A surface that mixes oily side chains with polar and charged ones sets a binder a chemical problem: burying hydrocarbon is favorable, but stripping water from a polar group has a price. The target here, a helix-turn-helix domain-containing protein from an unclassified Polynucleobacter, offers such a site, built mostly from helices. The binder is an 84-residue minibinder with two helices, the second rich in phenylalanine.

Target sequence: MSKLPILGSLPKIQSFCEYSQSMDKEVSLKLSGLLFAINDHYINHLIRIYHLFEGDIECCIVLGEIAHYNARNVFSELTQERVMLSEFTSKFRGSNAHSISLSTGMPRETVRRKILKLEEMGYVEQDEKKQLRITHLPSIEFEDFSKESLELFMGLVKRLKKQDYL

Starting binder: GREELEEELRELIEMLRELSEIAEFLLKNRDKGKSSEKKSGNDSDREKYYFYLFFFFFFFFRFMHHIFFKLNRLLFRVREERRR

Co-folded model of the target and the binder:
Amino acid sequence: MSKLPILGSLPKIQSFCEYSQSMDKEVSLKLSGLLFAINDHYINHLIRIYHLFEGDIECCIVLGEIAHYNARNVFSELTQERVMLSEFTSKFRGSNAHSISLSTGMPRETVRRKILKLEEMGYVEQDEKKQLRITHLPSIEFEDFSKESLELFMGLVKRLKKQDYL
Amino acid sequence: GREELEEELRELIEMLRELSEIAEFLLKNRDKGKSSEKKSGNDSDREKYYFYLFFFFFFFFRFMHHIFFKLNRLLFRVREERRR
Repeated sequence: MSKLPILGSLPKIQSFCEYSQSMDKEVSLKLSGLLFAINDHYINHLIRIYHLFEGDIECCIVLGEIAHYNARNVFSELTQERVMLSEFTSKFRGSNAHSISLSTGMPRETVRRKILKLEEMGYVEQDEKKQLRITHLPSIEFEDFSKESLELFMGLVKRLKKQDYL
Repeated sequence: GREELEEELRELIEMLRELSEIAEFLLKNRDKGKSSEKKSGNDSDREKYYFYLFFFFFFFFRFMHHIFFKLNRLLFRVREERRR
């Protein structure tokens, strides 16, 4: 057995440079580890969404944009226990195909076709002003998917804590 | 420099922790939305849970996308600084 080189003396400028590089390397390794774990989770989540909508990912995007637009001003009240659902949904902002097209970059004609499909599925309806609102049906039908998504996310958090990333 | 990178990393970790608290809350309350039948007079709580669960699904998707993009940007900055 031979020892490593005799150039291992510590108190010199070389030792300071090694310390600086080690600090940068440590941050880079932590970011890379976080990126790999997050990317693995994110890609798996996208694949699950793809199968949930039978490959019609644009339909999922449109549904999500309508839901997000409806709840934009009230989502911060999620943890408040006294807000009734009827009062919560009365604060929904109406959505339309034009706004969805602008926010997603999807052609307006494509957005209109996906809205019609979502209406046929019962996931979206028009209010008295012809503006788009989600129904309660997606939250019921996607319950198992959403629960699994939460469990997979908590699994990610546990792994990150075990690896001292969190 | 280095201090900025560490602060941005800390912010990202805090965002993940906050999201996990919301997820844990929803998992603990899942039984409220289990029944398809009407219950006594408290249907609004069940409907509220269903909407929050559904919105978490879409907010979680968009939030994870944001986190992924931020991590990529931070990693590129670290790599660029090392190449100097």

All structures and effects on binding described here are computed predictions, and none is a laboratory measurement. Each mutant is built on the running best, initially the starting binder, and its edits are carried forward only if predicted binding improves.

## F58L

Phe58, on the binder's second helix, lies against the target's Cys60, Leu63 and Gly64. What is your call on F58L: keep, cut, or indifferent?

Indifferent; predicted binding is flat. Leu58 retains only the Gly64 contact, suggesting that the ring's extra reach contributes little here.

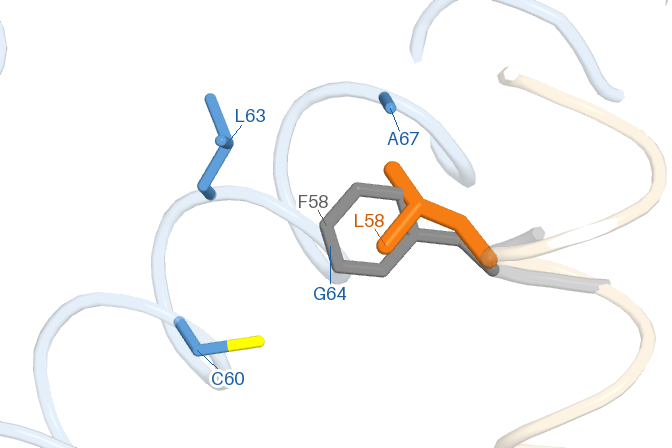
F58L near the target's Cys60, Leu63 and Gly64, with the old side chain gray, the new one orange and target residues blue. Here and below, any dashes link polar atoms that lie close in one sampled model; the text goes by what most predictions agree on, which may be fewer bonds.

## I22L/R79M

Neither Ile22, on the binder's first helix, nor Arg79, on its second, touches the target consistently. Suppose I22L/R79M were introduced. What would happen to binding?

Probably little change at all. Leu22 only grazes the target's Phe75 and Thr79, and Met79 finds no partner, so there is apparently little to gain or lose.

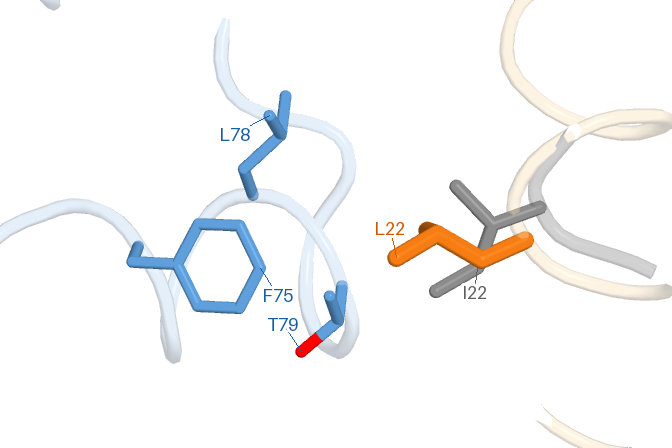
I22L beside the target's Phe75, Leu78 and Thr79.

## Y52S/F61L

On the second helix, Tyr52 rests on the target's Leu78, and Phe61 on its Tyr42, His45, Leu46 and Ile49. Is binding preserved, improved, or reduced following Y52S/F61L?

Preserved, in the prediction. Ser52 still meets Leu78 and hydrogen-bonds to its backbone, while Leu61 keeps the phenylalanine's neighbors. Smaller side chains seem able to cover both spots.

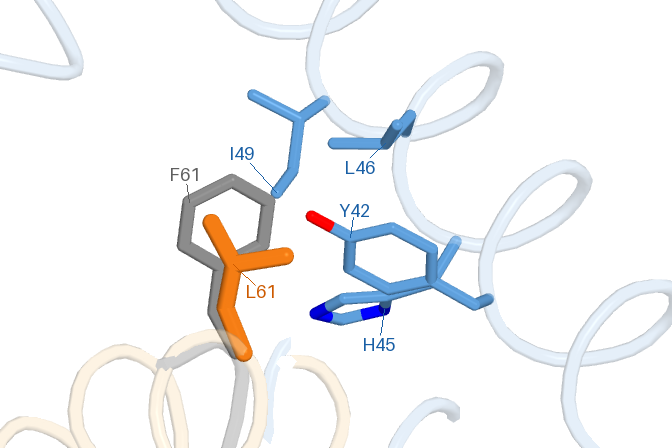
F61L among the target's Tyr42, His45, Leu46 and Ile49.

## R2I/F51Y

The binder's Arg2 forms a salt bridge with the target's Asp24, and Phe51 contacts the target's Leu85, Ile134 and His136. Is my colleague right that R2I/F51Y binds more poorly than the running best?

No, predicted binding is comparable. Ile2 gives up the salt bridge, while Tyr51 extends to the target's Phe88, Thr89, Phe92 and Thr135. The effects may cancel, or both may be small.

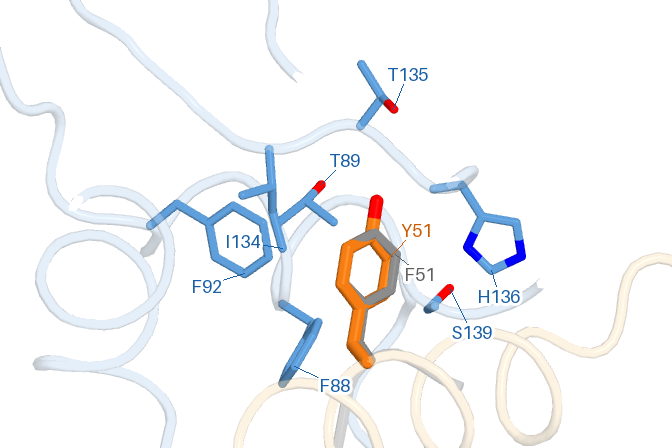
F51Y near the target's Phe88, Phe92, Ile134 and His136.

## L9I/F59Y

The binder's Leu9 touches the target's Lys30 and Leu31, and Phe59 meets the target's Phe75. Is it true that L9I/F59Y would impair recognition?

Not true; modelled recognition stays steady. Ile9 keeps Leu31, and Tyr59 has no lasting contact. The binder's Tyr52 now reaches Phe75, perhaps compensating.

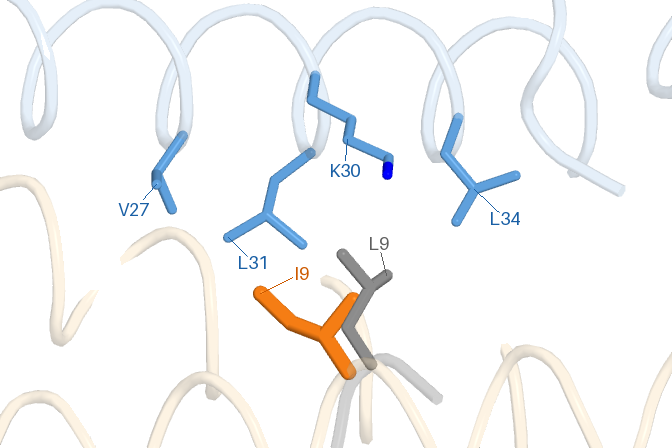
L9I beside the target's Lys30, Leu31 and Leu34.

## F55Y/R62H

Midway along the second helix, Phe55 sits against the target's Ala67, Ala71 and Phe75, while Arg62 pairs with its Glu65. Give me a call on F55Y/R62H: keep, cut, or indifferent?

Indifferent; computed binding is level, though the binder shifts. Tyr55 adds a hydrogen bond to the target's His68, and His62 loses the salt bridge. One polar interaction may simply replace another.

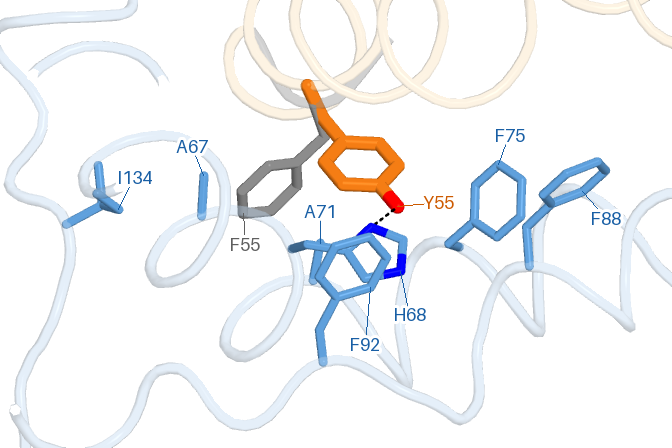
F55Y among the target's Ala67, His68, Ala71 and Phe75.

## F60D

The binder's Phe60 lies against the target's His41, His45 and Phe153. Suppose F60D put a small, charged side chain there. What would happen to binding?

It would likely improve, and this mutant becomes the running best. Asp60 hydrogen-bonds to His41 and stays against His45. Histidine can donate a hydrogen bond to a carboxylate, so this spot probably suits an acid better than an oily ring. New salt bridges, from the binder's Glu24 and Arg46 to the target's Lys161 and Glu143 respectively, may also help.

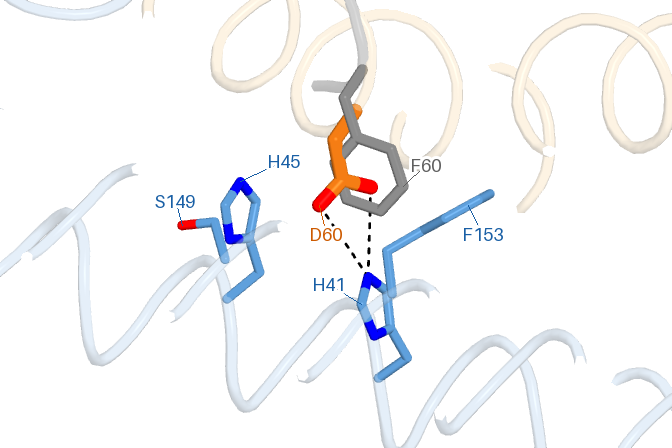
F60D beside the target's His41, His45 and Phe153.

## F58Y/I67Q

The binder's Phe58 now touches the target's Leu63 and Gly64, and Ile67 touches the target's Ile38. Is binding preserved, improved, or reduced following F58Y/I67Q?

Improved, by prediction, and both edits are carried forward. The binder shifts, with Tyr58 lying along the target's Gly64, Glu65 and His68 and hydrogen-bonding to Glu65. Gln67 makes no stable contact. A hydroxyl, which phenylalanine and leucine both lack, is a plausible source of the gain, but neither edit is tested alone.

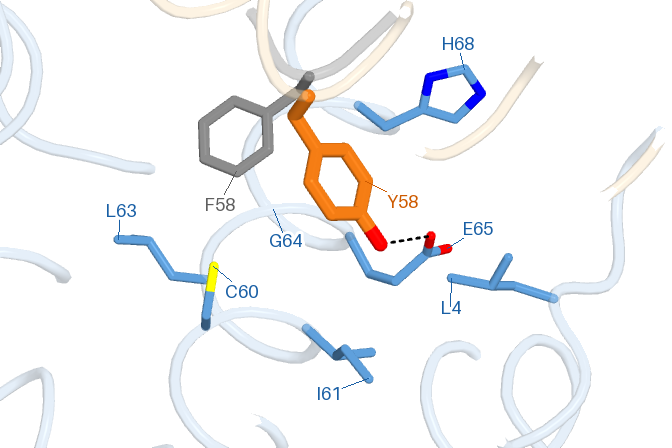
F58Y near the target's Gly64, Glu65 and His68.

## F55L

The binder's Phe55 now contacts the target's Ala67, Ala71, Phe75, Phe92 and Ile134. My colleague thinks F55L binds more poorly than the running best. Do you agree?

No, it is predicted to bind more strongly, and it becomes the running best. Leu55 keeps Ala67, Ala71 and Phe75, and a hydrogen bond involving backbone links it to the target's His68. The binder moves again, bringing Glu11 and Met15 onto the target's Met84. Leucine, smaller than phenylalanine or tyrosine, may let the helices settle more favorably.

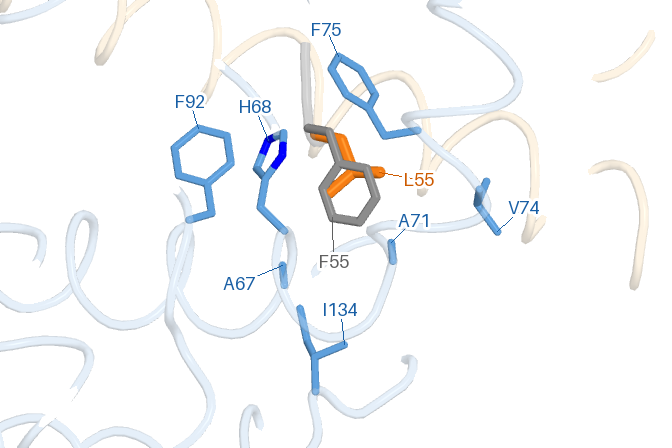
F55L among the target's Ala67, His68, Ala71 and Phe75.

## R30L

Arg30, on the binder's first helix, has no consistent target contact in the running best. True or false: R30L would impair recognition?

True, recognition is predicted to suffer, so Arg30 stays. Leu30 merely brushes the target's Leu150, and local contacts do not explain the loss. The effect may be indirect, since the binder's Glu18 also loses a hydrogen bond to the backbone of the target's Met84.

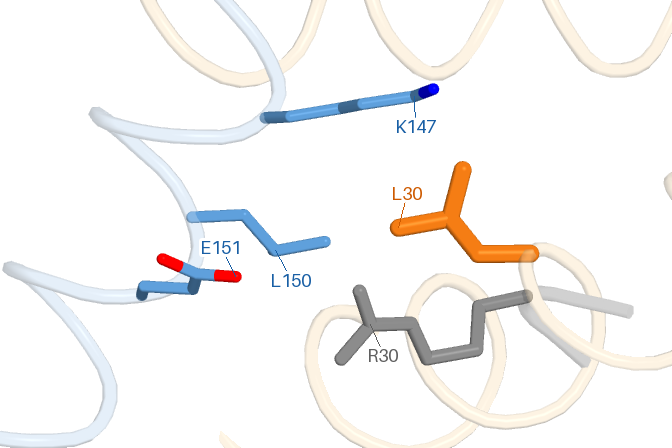
R30L near the target's Lys147, Leu150 and Glu151.

## Y50R

Tyr50, on the second helix, rests against the target's Glu143 and Lys147. Would you keep Y50R, cut it, or be indifferent?

Indifferent; predicted binding is flat. Arg50 lies along the target's Ser139, Ile140 and Glu143, while the binder's Arg46 loses its salt bridge to Glu143. Another positive charge apparently adds little beside an acid that already has a partner.

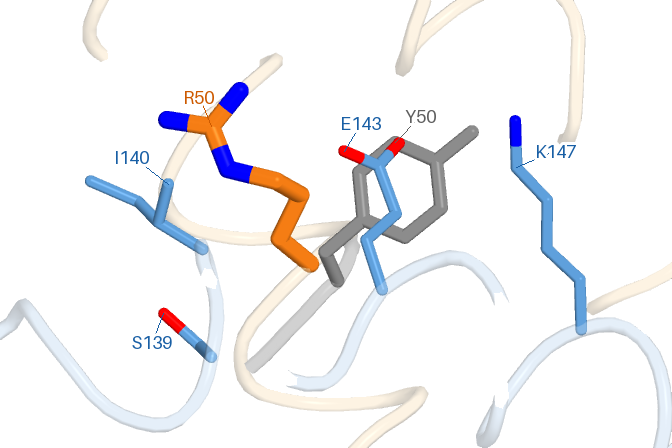
Y50R beside the target's Ser139, Ile140, Glu143 and Lys147.

## E18P

Glu18, in the middle of the first helix, touches the target's Arg82, Met84 and Leu85 and hydrogen-bonds to the backbone from Val83 to Leu85. Suppose E18P were introduced. What would happen to binding?

It would probably weaken, and the edit is dropped. Pro18 holds none of these contacts, and the binder's Glu11, Met15 and Leu19 lose contacts too. Proline has no carboxylate to accept hydrogen bonds and tends to kink helices; either could account for the loss.

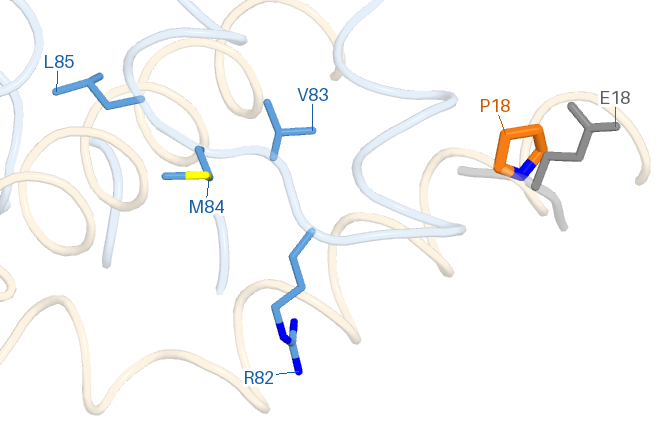
E18P beside the target's Arg82, Val83, Met84 and Leu85.

## R82Y

The binder's own Arg82, near its C-terminus, just grazes the target's Asp24. Is binding preserved, improved, or reduced following R82Y?

Preserved, as modelled. Tyr82 settles against Asp24, but a contact this peripheral seems to count for little.

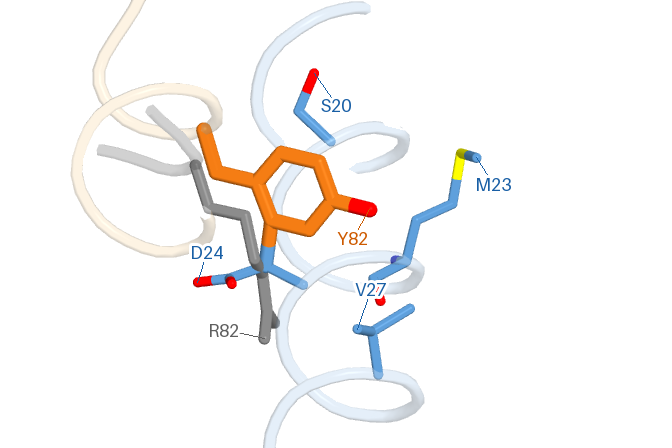
R82Y near the target's Ser20, Met23 and Asp24, with the old binder laid onto the new pose.

## R2A

The binder's Arg2 no longer has a steady partner on the target. Is my colleague correct that R2A binds more poorly than the running best?

No, computed binding is comparable. Ala2 is equally unengaged, which suggests the long, charged side chain is dispensable.

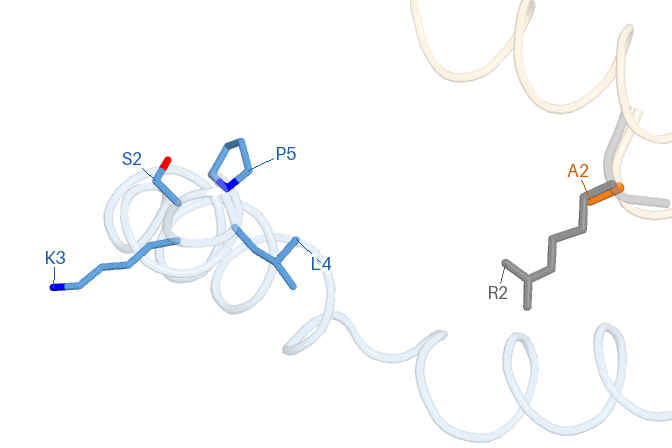
R2A near the target's Ser2, Lys3, Leu4 and Pro5.

## R2I

The same unpartnered Arg2 now becomes a branched hydrophobic residue. Is it true that R2I would impair recognition?

Not true; predicted recognition holds steady. Ile2 reaches the target's Phe16, but the tip of a helix may be too mobile to profit from the contact.

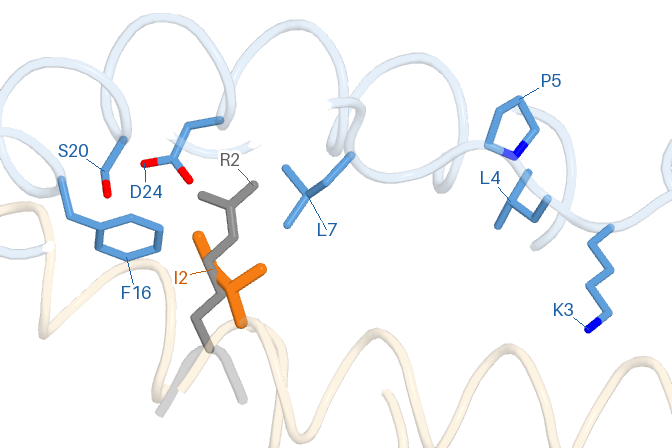
R2I near the target's Leu7, Phe16 and Asp24.

## L16F/Y50R

The binder's Leu16 lightly touches the target's Ile38, Leu160 and Leu166, while Tyr50 rests on the target's Glu143 and Lys147. What is your call on L16F/Y50R: keep, cut, or indifferent?

Cut; predicted binding worsens. Phe16 presses on leucine's neighbors and on the target's Phe153 and Leu156. Arg50 pairs with Glu143, but the binder's Glu24 and Arg46 lose their salt bridges. Since Y50R alone is neutral, suspicion falls on Phe16 or the combination: the larger ring may wedge the surfaces apart.

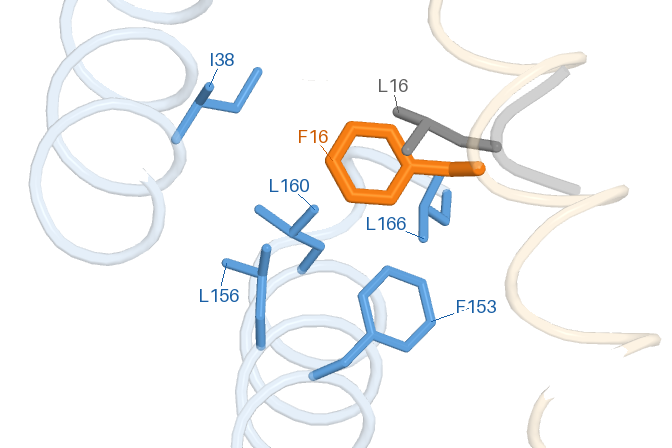
L16F among the target's Ile38, Phe153, Leu156, Leu160 and Leu166.

## E11L

Glu11, on the binder's first helix, leans on the target's Met84. Suppose E11L were introduced. What would happen to binding?

Probably very little. Leu11 makes the same contact, perhaps because glutamate's hydrocarbon stem already serves the purpose.

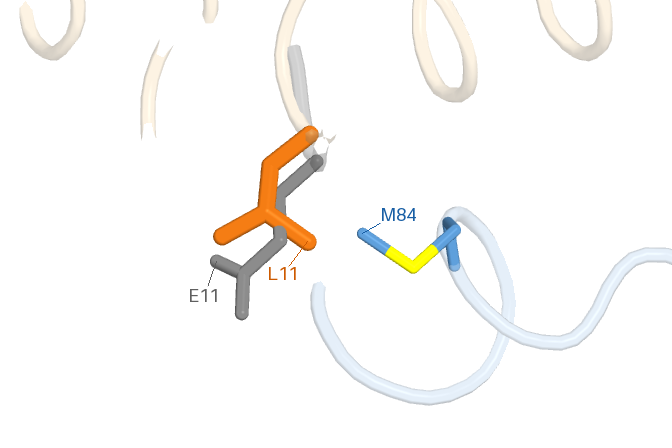
E11L beside the target's Met84.

## What this target wants

The best design overall carries F55L/F58Y/F60D/I67Q. It is predicted to bind far better than the starting binder, with a confidently modelled interface.

Final binder: GREELEEELRELIEMLRELSEIAEFLLKNRDKGKSSEKKSGNDSDREKYYFYLFLFFYFDFRFMHHQFFKLNRLLFRVREERRR

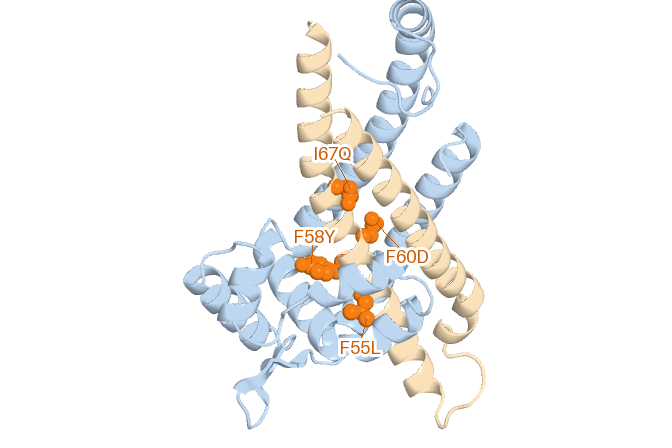
The final complex, with the target pale blue, the binder pale orange and side chains that differ from the start as orange spheres.

The predictions favor a hydrophobic second helix with polar groups placed where the target can answer them. The binder's Phe54, Phe56, Phe57, Phe59 and Phe61 supply much of the packing. Among them, position 55 does best with a compact leucine against the target's Ala67, Ala71 and Phe75, and position 60 with an aspartate facing the target's His41 and His45. Tyrosine at 58, bonding to the target's Glu65, is favored in company with Gln67.

On the first helix, the predictions favor keeping Glu18 against the backbone of the target's Val83 to Leu85, a modest leucine at 16 and, for less evident reasons, arginine at 30. Binder positions 2, 11 and 82 tolerate the replacements tried. The things to avoid are proline at 18, leucine at 30 and probably a bulky ring at 16, where added contact accompanies weaker predicted binding.